# A helical minibinder against UPF0102 protein BSR29_06145

A proline in a loop of the target lay among aromatic and aliphatic side chains of the binder, next to a partly nonpolar surface of helix and strand. The target was UPF0102 protein BSR29_06145 from *Boudabousia liubingyangii*, or possibly one domain of it, and the binder was a 63-residue protein with three helices.

Target sequence: MKNQRVPKHNQKVGALGEELAARVLTKSDWKVVDRNWNCKYGEIDLIAERSGALAFVEVKTRLSTGSGSGAGQVNARKIRNLKRAISTYLEQEKPNDFYRLQMLVCEVHFCRNNPIPQVSIYRIEGF

Starting binder: MTKEERKEYREIIIEIYGLTKSEFKKFLAYLKEKAKSYKDVDGFSFTDKKLFKEFVEILEEEQ

Structure prediction before any mutation:
Amino acid sequence: MKNQRVPKHNQKVGALGEELAARVLTKSDWKVVDRNWNCKYGEIDLIAERSGALAFVEVKTRLSTGSGSGAGQVNARKIRNLKRAISTYLEQEKPNDFYRLQMLVCEVHFCRNNPIPQVSIYRIEGF
Amino acid sequence: MTKEERKEYREIIIEIYGLTKSEFKKFLAYLKEKAKSYKDVDGFSFTDKKLFKEFVEILEEEQ
Repeated sequence: MKNQRVPKHNQKVGALGEELAARVLTKSDWKVVDRNWNCKYGEIDLIAERSGALAFVEVKTRLSTGSGSGAGQVNARKIRNLKRAISTYLEQEKPNDFYRLQMLVCEVHFCRNNPIPQVSIYRIEGF
Repeated sequence: MTKEERKEYREIIIEIYGLTKSEFKKFLAYLKEKAKSYKDVDGFSFTDKKLFKEFVEILEEEQ
């Protein structure tokens, strides 16, 4: 099977998923305060605030016919890197603030058989 | 969201669903029509109606 040569296409699909995720979060009373925040440990897709809580959101966008969403598809290495990136963000952007911290996964699934994307948000336990 | 980002999002949807420009207009009209119910968005599920509205807002030109 030949690899696709359309990296901009994949980036734009991800960006669409992130935009939809941001709107879903906003409708759940979160205020999105940063997007695509980068450091040497990786990228944080969305960062949102709500009443003394600060959520760090990983957005996963899929195009398919019929894969089920999987809570826990974020592996331990990804979680470790996210924790390091989160610590860096807090030191740089929120050095004097105290927040209740949450890590969320937002799965956005576009399926050709359904004009409505499927959107699910899961909290990662133990964060 | 910028005008250029909206244009790009429309192009992506057209490619995902294999639509012509005429079919995209029908696709968008369908999304607008299928809004049915509104339910609490707190927590981790959404009603189709709220998701229809957000998806339409991403794709529709606001001129």

All structures and binding outcomes here were predicted by computer, and none was measured. Each mutant carried one change to the binder and was compared with the template, the best design up to that point.

## Glu15Arg

Glu15, in the binder's first helix, lay against target His9 and formed a hydrogen bond with it. The verdict on Glu15Arg was that predicted binding stayed about the same, and the template was retained. The mutant could not be placed with confidence, so how arginine was accommodated remained unknown.

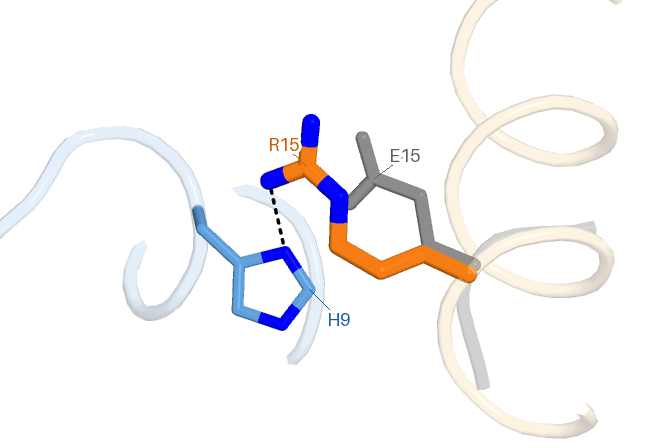
Glu15Arg beside target His9, with the old side chain in gray, the new one in orange and the target in blue. The close-ups each come from a single predicted structure, whose polar contacts are dashed; only those that persist from model to model count as bonds in the text.

## Phe46Met

Phe46, in the binder's third helix, only grazed target Val24, Lys27 and Ser28. Phe46Met tended to improve predicted binding, and the mutant became the template. Methionine made no consistent contact with the target, so the contacts did not explain the gain.

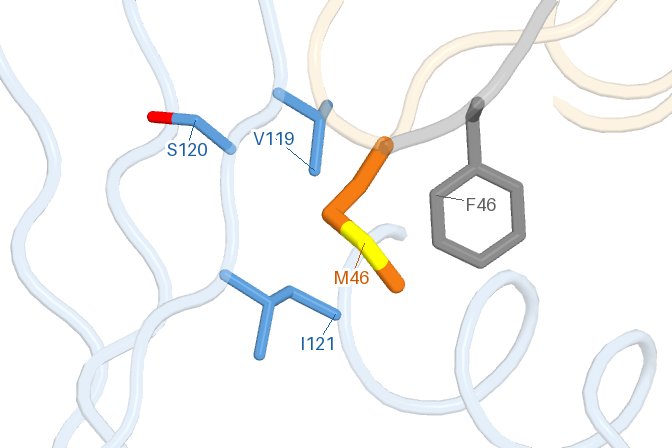
Phe46Met near target Val119, Ser120 and Ile121, with the old binder superimposed on the new pose.

## Phe27Thr

Phe27, in the binder's second helix, rested on the loop proline, target Pro115. As a result of Phe27Thr, predicted affinity decreased, and the change was dropped. No reliable pose emerged. Aromatic faces pair well with proline rings, and small, polar threonine probably could not supply that surface.

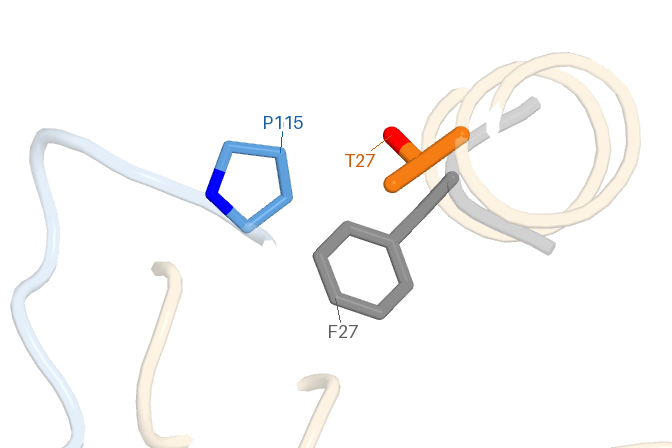
Phe27Thr beside target Pro115.

## Ile16Leu

Binder Ile16, in the first helix, touched target Leu63 and Phe110, while its backbone formed a hydrogen bond with Arg112. Ile16Leu left the binder about as potent as the template in the prediction and was not adopted. Leucine kept both nonpolar contacts, though not the hydrogen bond, which suggested that either isomer could cover this patch.

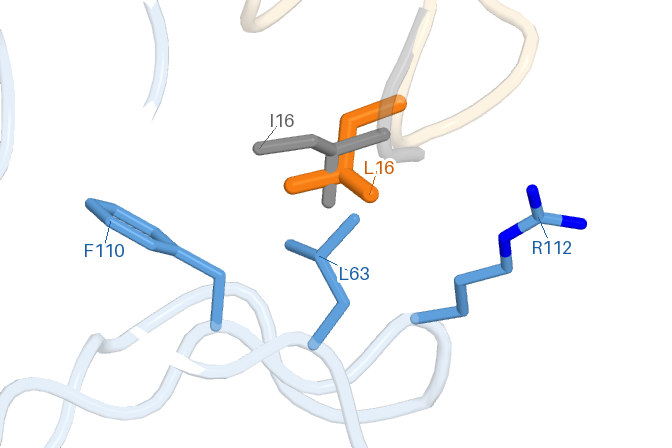
Ile16Leu with target Leu63, Phe110 and Arg112.

## Ile58Trp

Ile58, late in the binder's third helix, lay against target Glu19, Leu20 and Arg23. The Ile58Trp mutant was predicted to bind worse and was set aside. Its pose was uncertain, but an indole ring may have been too bulky to sit between the two helices.

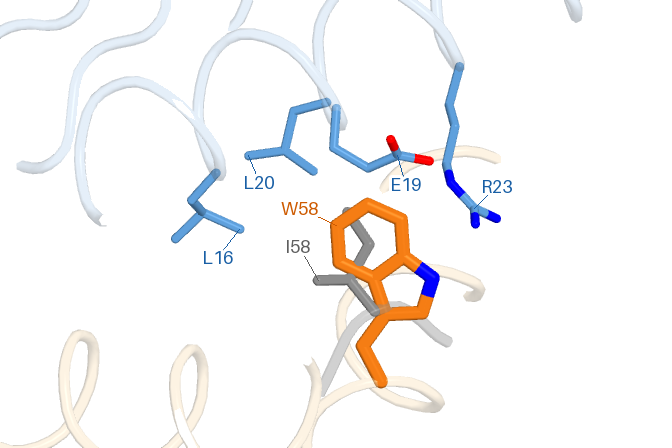
Ile58Trp with target Leu16, Glu19, Leu20 and Arg23.

## Ile13Phe

Binder Ile13 reached from the first helix to target Leu16 and Phe110. Ile13Phe tended to weaken computed binding, so isoleucine stayed. There was no dependable pose to inspect. Since both residues are hydrophobic, the ring's size or shape was the likelier difficulty.

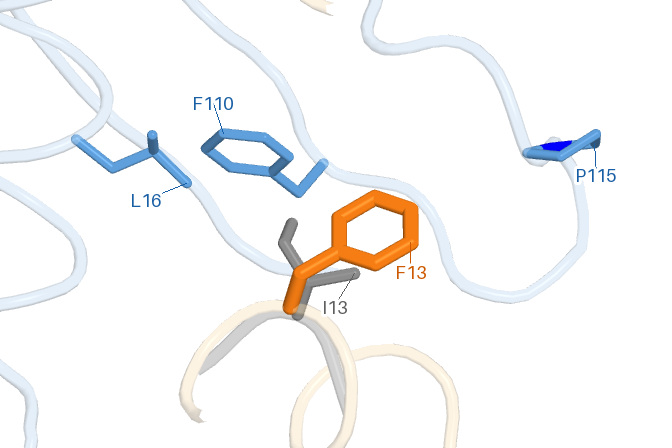
Ile13Phe with target Leu16, Phe110 and Pro115.

## Phe55Gly

Phe55, in the binder's third helix, bridged target Phe110 and Pro117. With Phe55Gly, predicted affinity fell sharply, and the template stood. The mutant had no well-defined pose. Removing the side chain presumably emptied a nonpolar space, and glycine may also have loosened the helix.

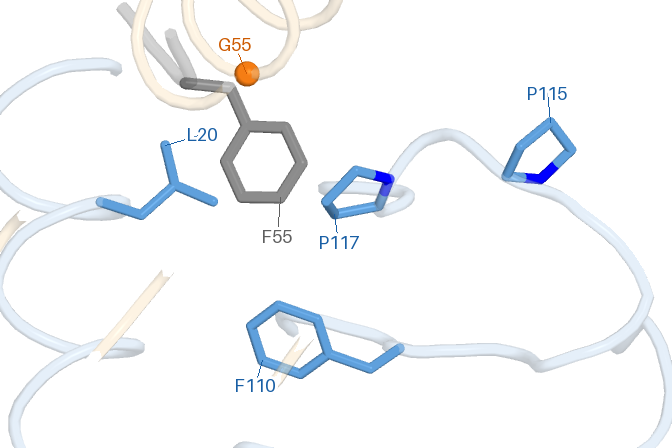
Phe55Gly with target Leu20, Phe110, Pro115 and Pro117.

## Phe55Val

Valine next replaced the same binder ring between target Phe110 and Pro117. Phe55Val rendered the binder less potent in the prediction and was discarded. Again the pose was unreliable. The loss was milder than with glycine, as though a short hydrophobic side chain filled part of the space.

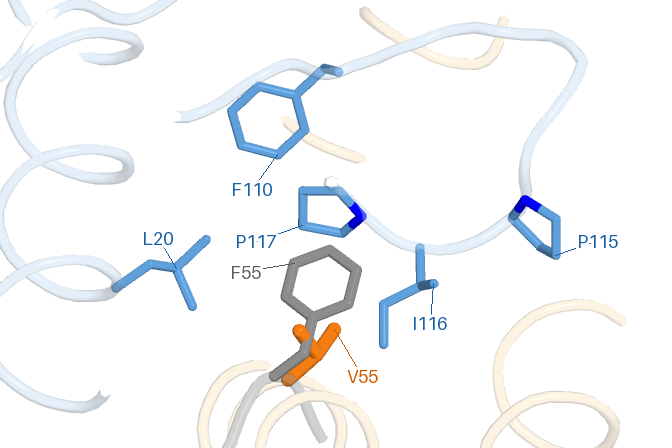
Phe55Val with target Leu20, Phe110, Pro115, Ile116 and Pro117.

## Thr47Ile

Thr47, in the binder's third helix, had no persistent contact with the target. The Thr47Ile mutant was predicted to bind better and became the template. Isoleucine reached target Val24, Val119 and Ile121, so exchanging a hydroxyl for a longer hydrocarbon branch probably buried a previously unused nonpolar patch. Nearby, binder Asp48 gained a hydrogen bond to the backbone of target Val119, and binder Lys50 gained one to target Ser28.

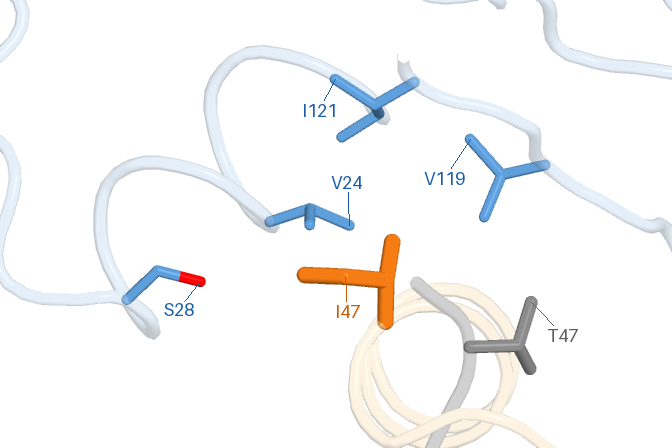
Thr47Ile with target Val24, Ser28, Val119 and Ile121.

## Glu15Val

In this template, binder Glu15 still formed a hydrogen bond with target His9. Glu15Val tended to worsen predicted binding and was not kept. Valine scarcely reached the histidine. Because arginine had been tolerated earlier, negative charge seemed unnecessary, and a long, polar side chain suited to a helix may have mattered more.

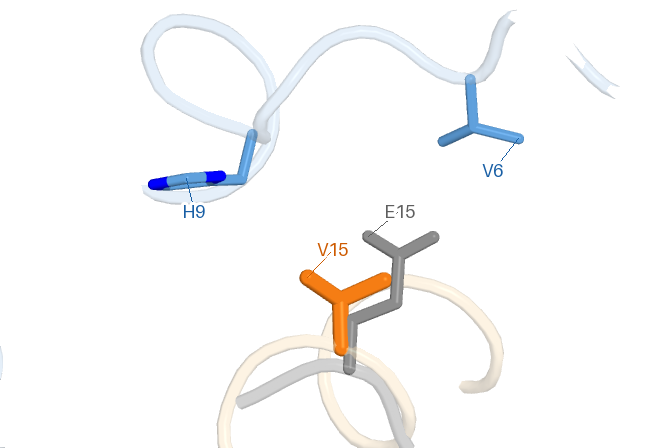
Glu15Val near target Val6 and His9.

## Tyr38Ala

Tyr38, in a binder loop, made no lasting contact with the target. As a result of Tyr38Ala, computed affinity decreased, and tyrosine was retained. Alanine made no steady contact either, but binder Ile47 and Asp48 lost their hold on target Val119, and binder Lys50 its bond to target Ser28. The tyrosine may have helped to position the third helix.

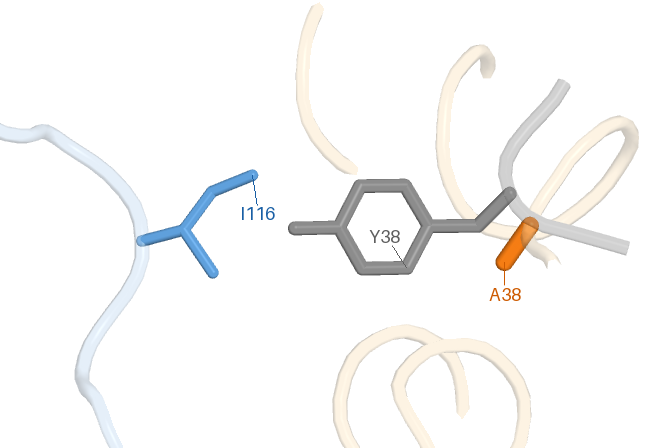
Tyr38Ala near target Ile116.

## Phe55Ala

Binder Phe55 now touched target Leu20 as well as Phe110 and Pro117. Phe55Ala left the binder far less potent in the prediction and was rejected. No trustworthy pose was found. Alanine favors helices, so its heavy loss, like that with glycine, pointed to missing nonpolar bulk as the main cause.

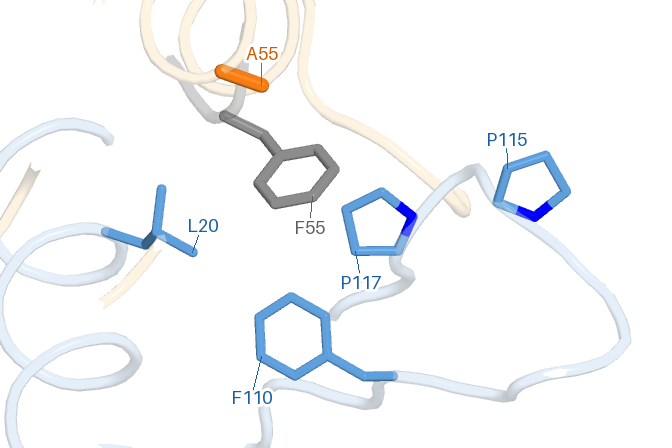
Phe55Ala, superimposed on the earlier design's pose, with target Leu20, Phe110, Pro115 and Pro117.

## Phe52Leu

Phe52, in the binder's third helix, lay against target Ile116. The Phe52Leu mutant was predicted to bind far better and took over as the template. Leucine only brushed target Ile116 and Pro117, while binder Leu31 gained contact with Ile116. The smaller side chain may have let the binder settle around the loop, though the contacts hardly accounted for so large a gain.

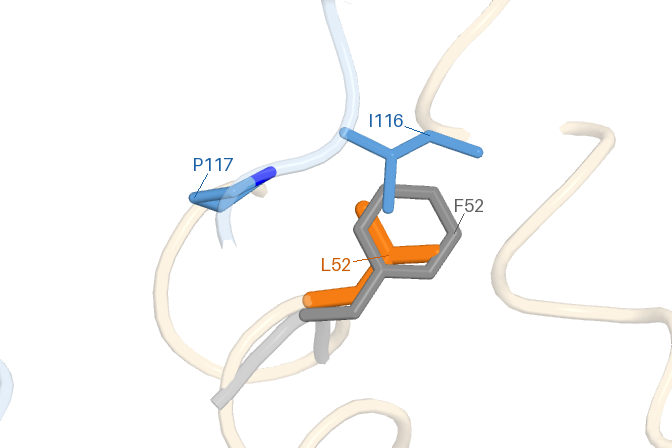
Phe52Leu with target Ile116 and Pro117.

## Ile16Lys

Binder Ile16 rested on target Leu63 in this template. Ile16Lys greatly weakened predicted binding and was abandoned. The pose could not be established. Given the earlier tolerance of leucine, the likely penalty was a charged group placed against a nonpolar patch.

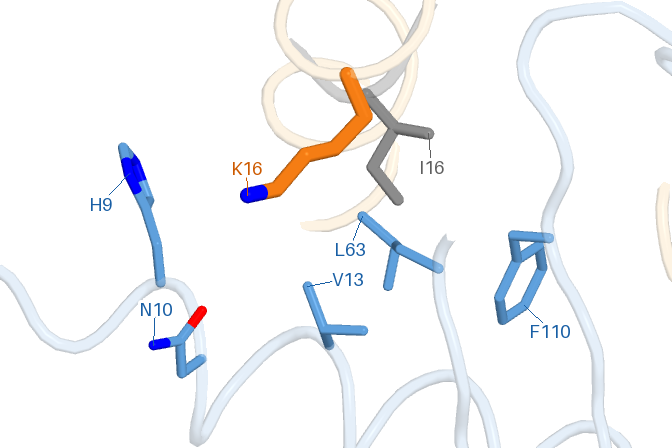
Ile16Lys with target His9, Asn10, Val13, Leu63 and Phe110.

## Asp48Asn

Asp48, in the binder's third helix, formed a hydrogen bond with the backbone of target Val119. With Asp48Asn, predicted affinity increased, and the mutant became the template. Asparagine kept that bond and also leaned on target Gln118. A neutral amide can both donate and accept hydrogen bonds, and it probably cost less to bury beside the strand than a carboxylate.

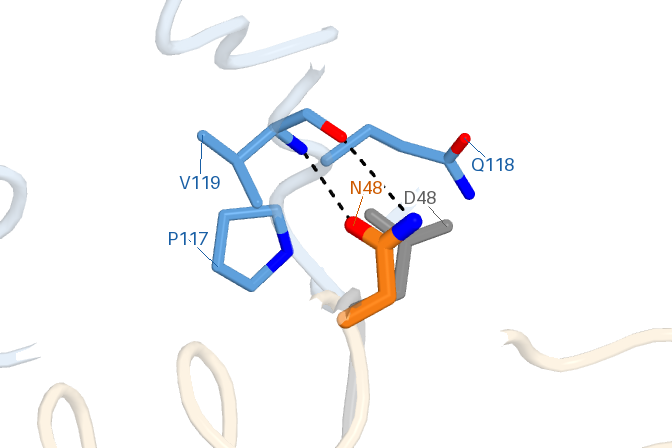
Asp48Asn with target Pro117, Gln118 and Val119.

## Leu31Tyr

Leu31, in the binder's second helix, touched target Pro115 and Ile116. Leu31Tyr rendered the binder much less potent in the prediction, and leucine stayed. Tyrosine kept both contacts and added a hydrogen bond to the Ile116 backbone. However, binder Tyr17 lost its bond to the backbone of target Asn114, and binder Tyr30 and Asn48 also lost contacts, suggesting that the ring disturbed the fit around the loop.

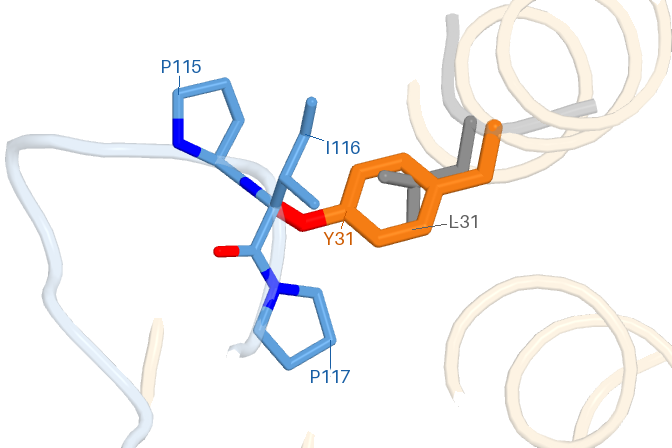
Leu31Tyr with target Pro115, Ile116 and Pro117.

## Leu31Phe

Phenylalanine then replaced the same binder leucine against target Pro115 and Ile116. The Leu31Phe mutant was predicted to bind far worse and was not carried forward. Its ring additionally reached target Pro117, but binder Tyr30 left target Pro115, and binder Tyr17 shifted its backbone partner from target Asn114 to Pro115. Both aromatic mutants thus implicated ring bulk more than the hydroxyl.

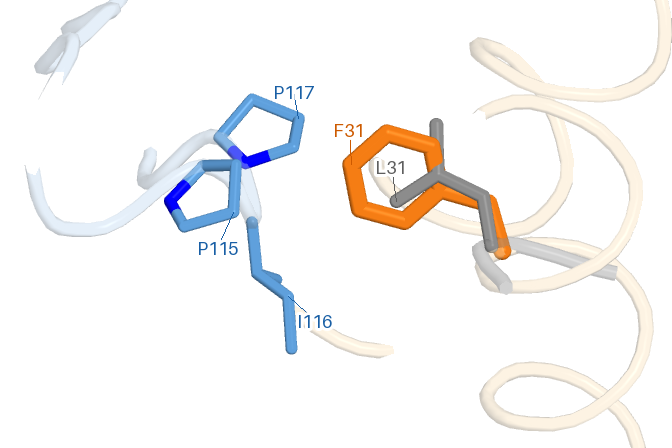
Leu31Phe with target Pro115, Ile116 and Pro117.

## Ile58Trp in a later template

Binder Ile58 now lay against target Leu20 and Arg23. Here Ile58Trp severely weakened predicted binding, and the template was unchanged. Tryptophan spread across target Leu16, Glu19, Leu20 and Arg23, while binder Ile47 lost target Val24 and Ile121. The large ring may have displaced the third helix at the expense of its other end.

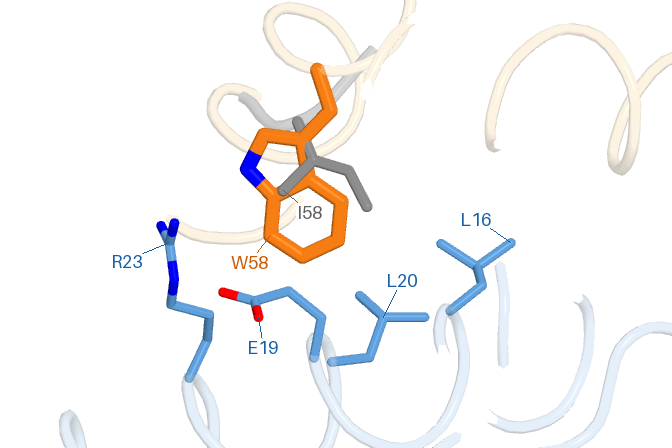
Ile58Trp in the later template, with target Leu16, Glu19, Leu20 and Arg23.

## Tyr9Met

Tyr9, in the binder's first helix, touched target Leu16 and Glu19. After Tyr9Met, predicted affinity held about level, and the change was not adopted. Methionine touched the same residues, suggesting that this position needed neither a ring nor a hydroxyl.

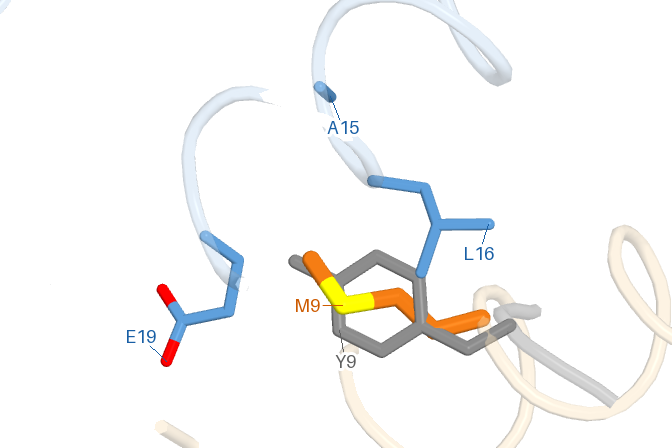
Tyr9Met with target Ala15, Leu16 and Glu19.

## What the target favored

The best design combined Phe46Met, Thr47Ile, Asp48Asn and Phe52Leu. It had a confidently modelled interface and was predicted to bind far better than the starting binder.

Final binder: MTKEERKEYREIIIEIYGLTKSEFKKFLAYLKEKAKSYKDVDGFSMINKKLLKEFVEILEEEQ

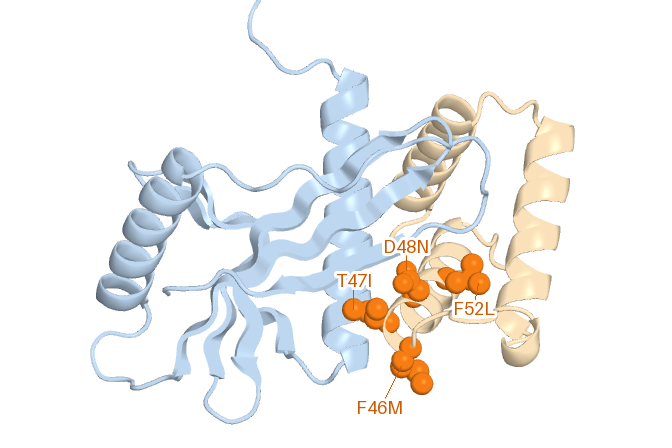
The final complex, with the target in pale blue, the binder in pale orange and the changed side chains as orange spheres.

The predictions favored closely fitted nonpolar side chains. On the binder, these were phenylalanine at 55 against target Leu20, Phe110 and Pro117, phenylalanine at 27 against target Pro115, and isoleucine at 47 against target Val24, Val119 and Ile121. Aliphatic residues suited binder positions 13, 16, 31, 52 and 58. Methionine was preferred to phenylalanine at 46, and tyrosine to alanine at 38, possibly for indirect reasons.

Among polar binder positions, the predictions favored a neutral amide at 48 beside the backbone of target Val119, and a long polar side chain at 15 near target His9. Binder Tyr17 on the loop, Leu51 among the nonpolar residues, and Glu54 and Glu57 paired with target Arg23 also formed part of the modelled interface but were never varied.

The predictions disfavored shrinking binder positions 27 or 55, placing lysine at 16, and putting aromatic rings at 13, 31, 52 or 58, even where a larger side chain touched more of the target.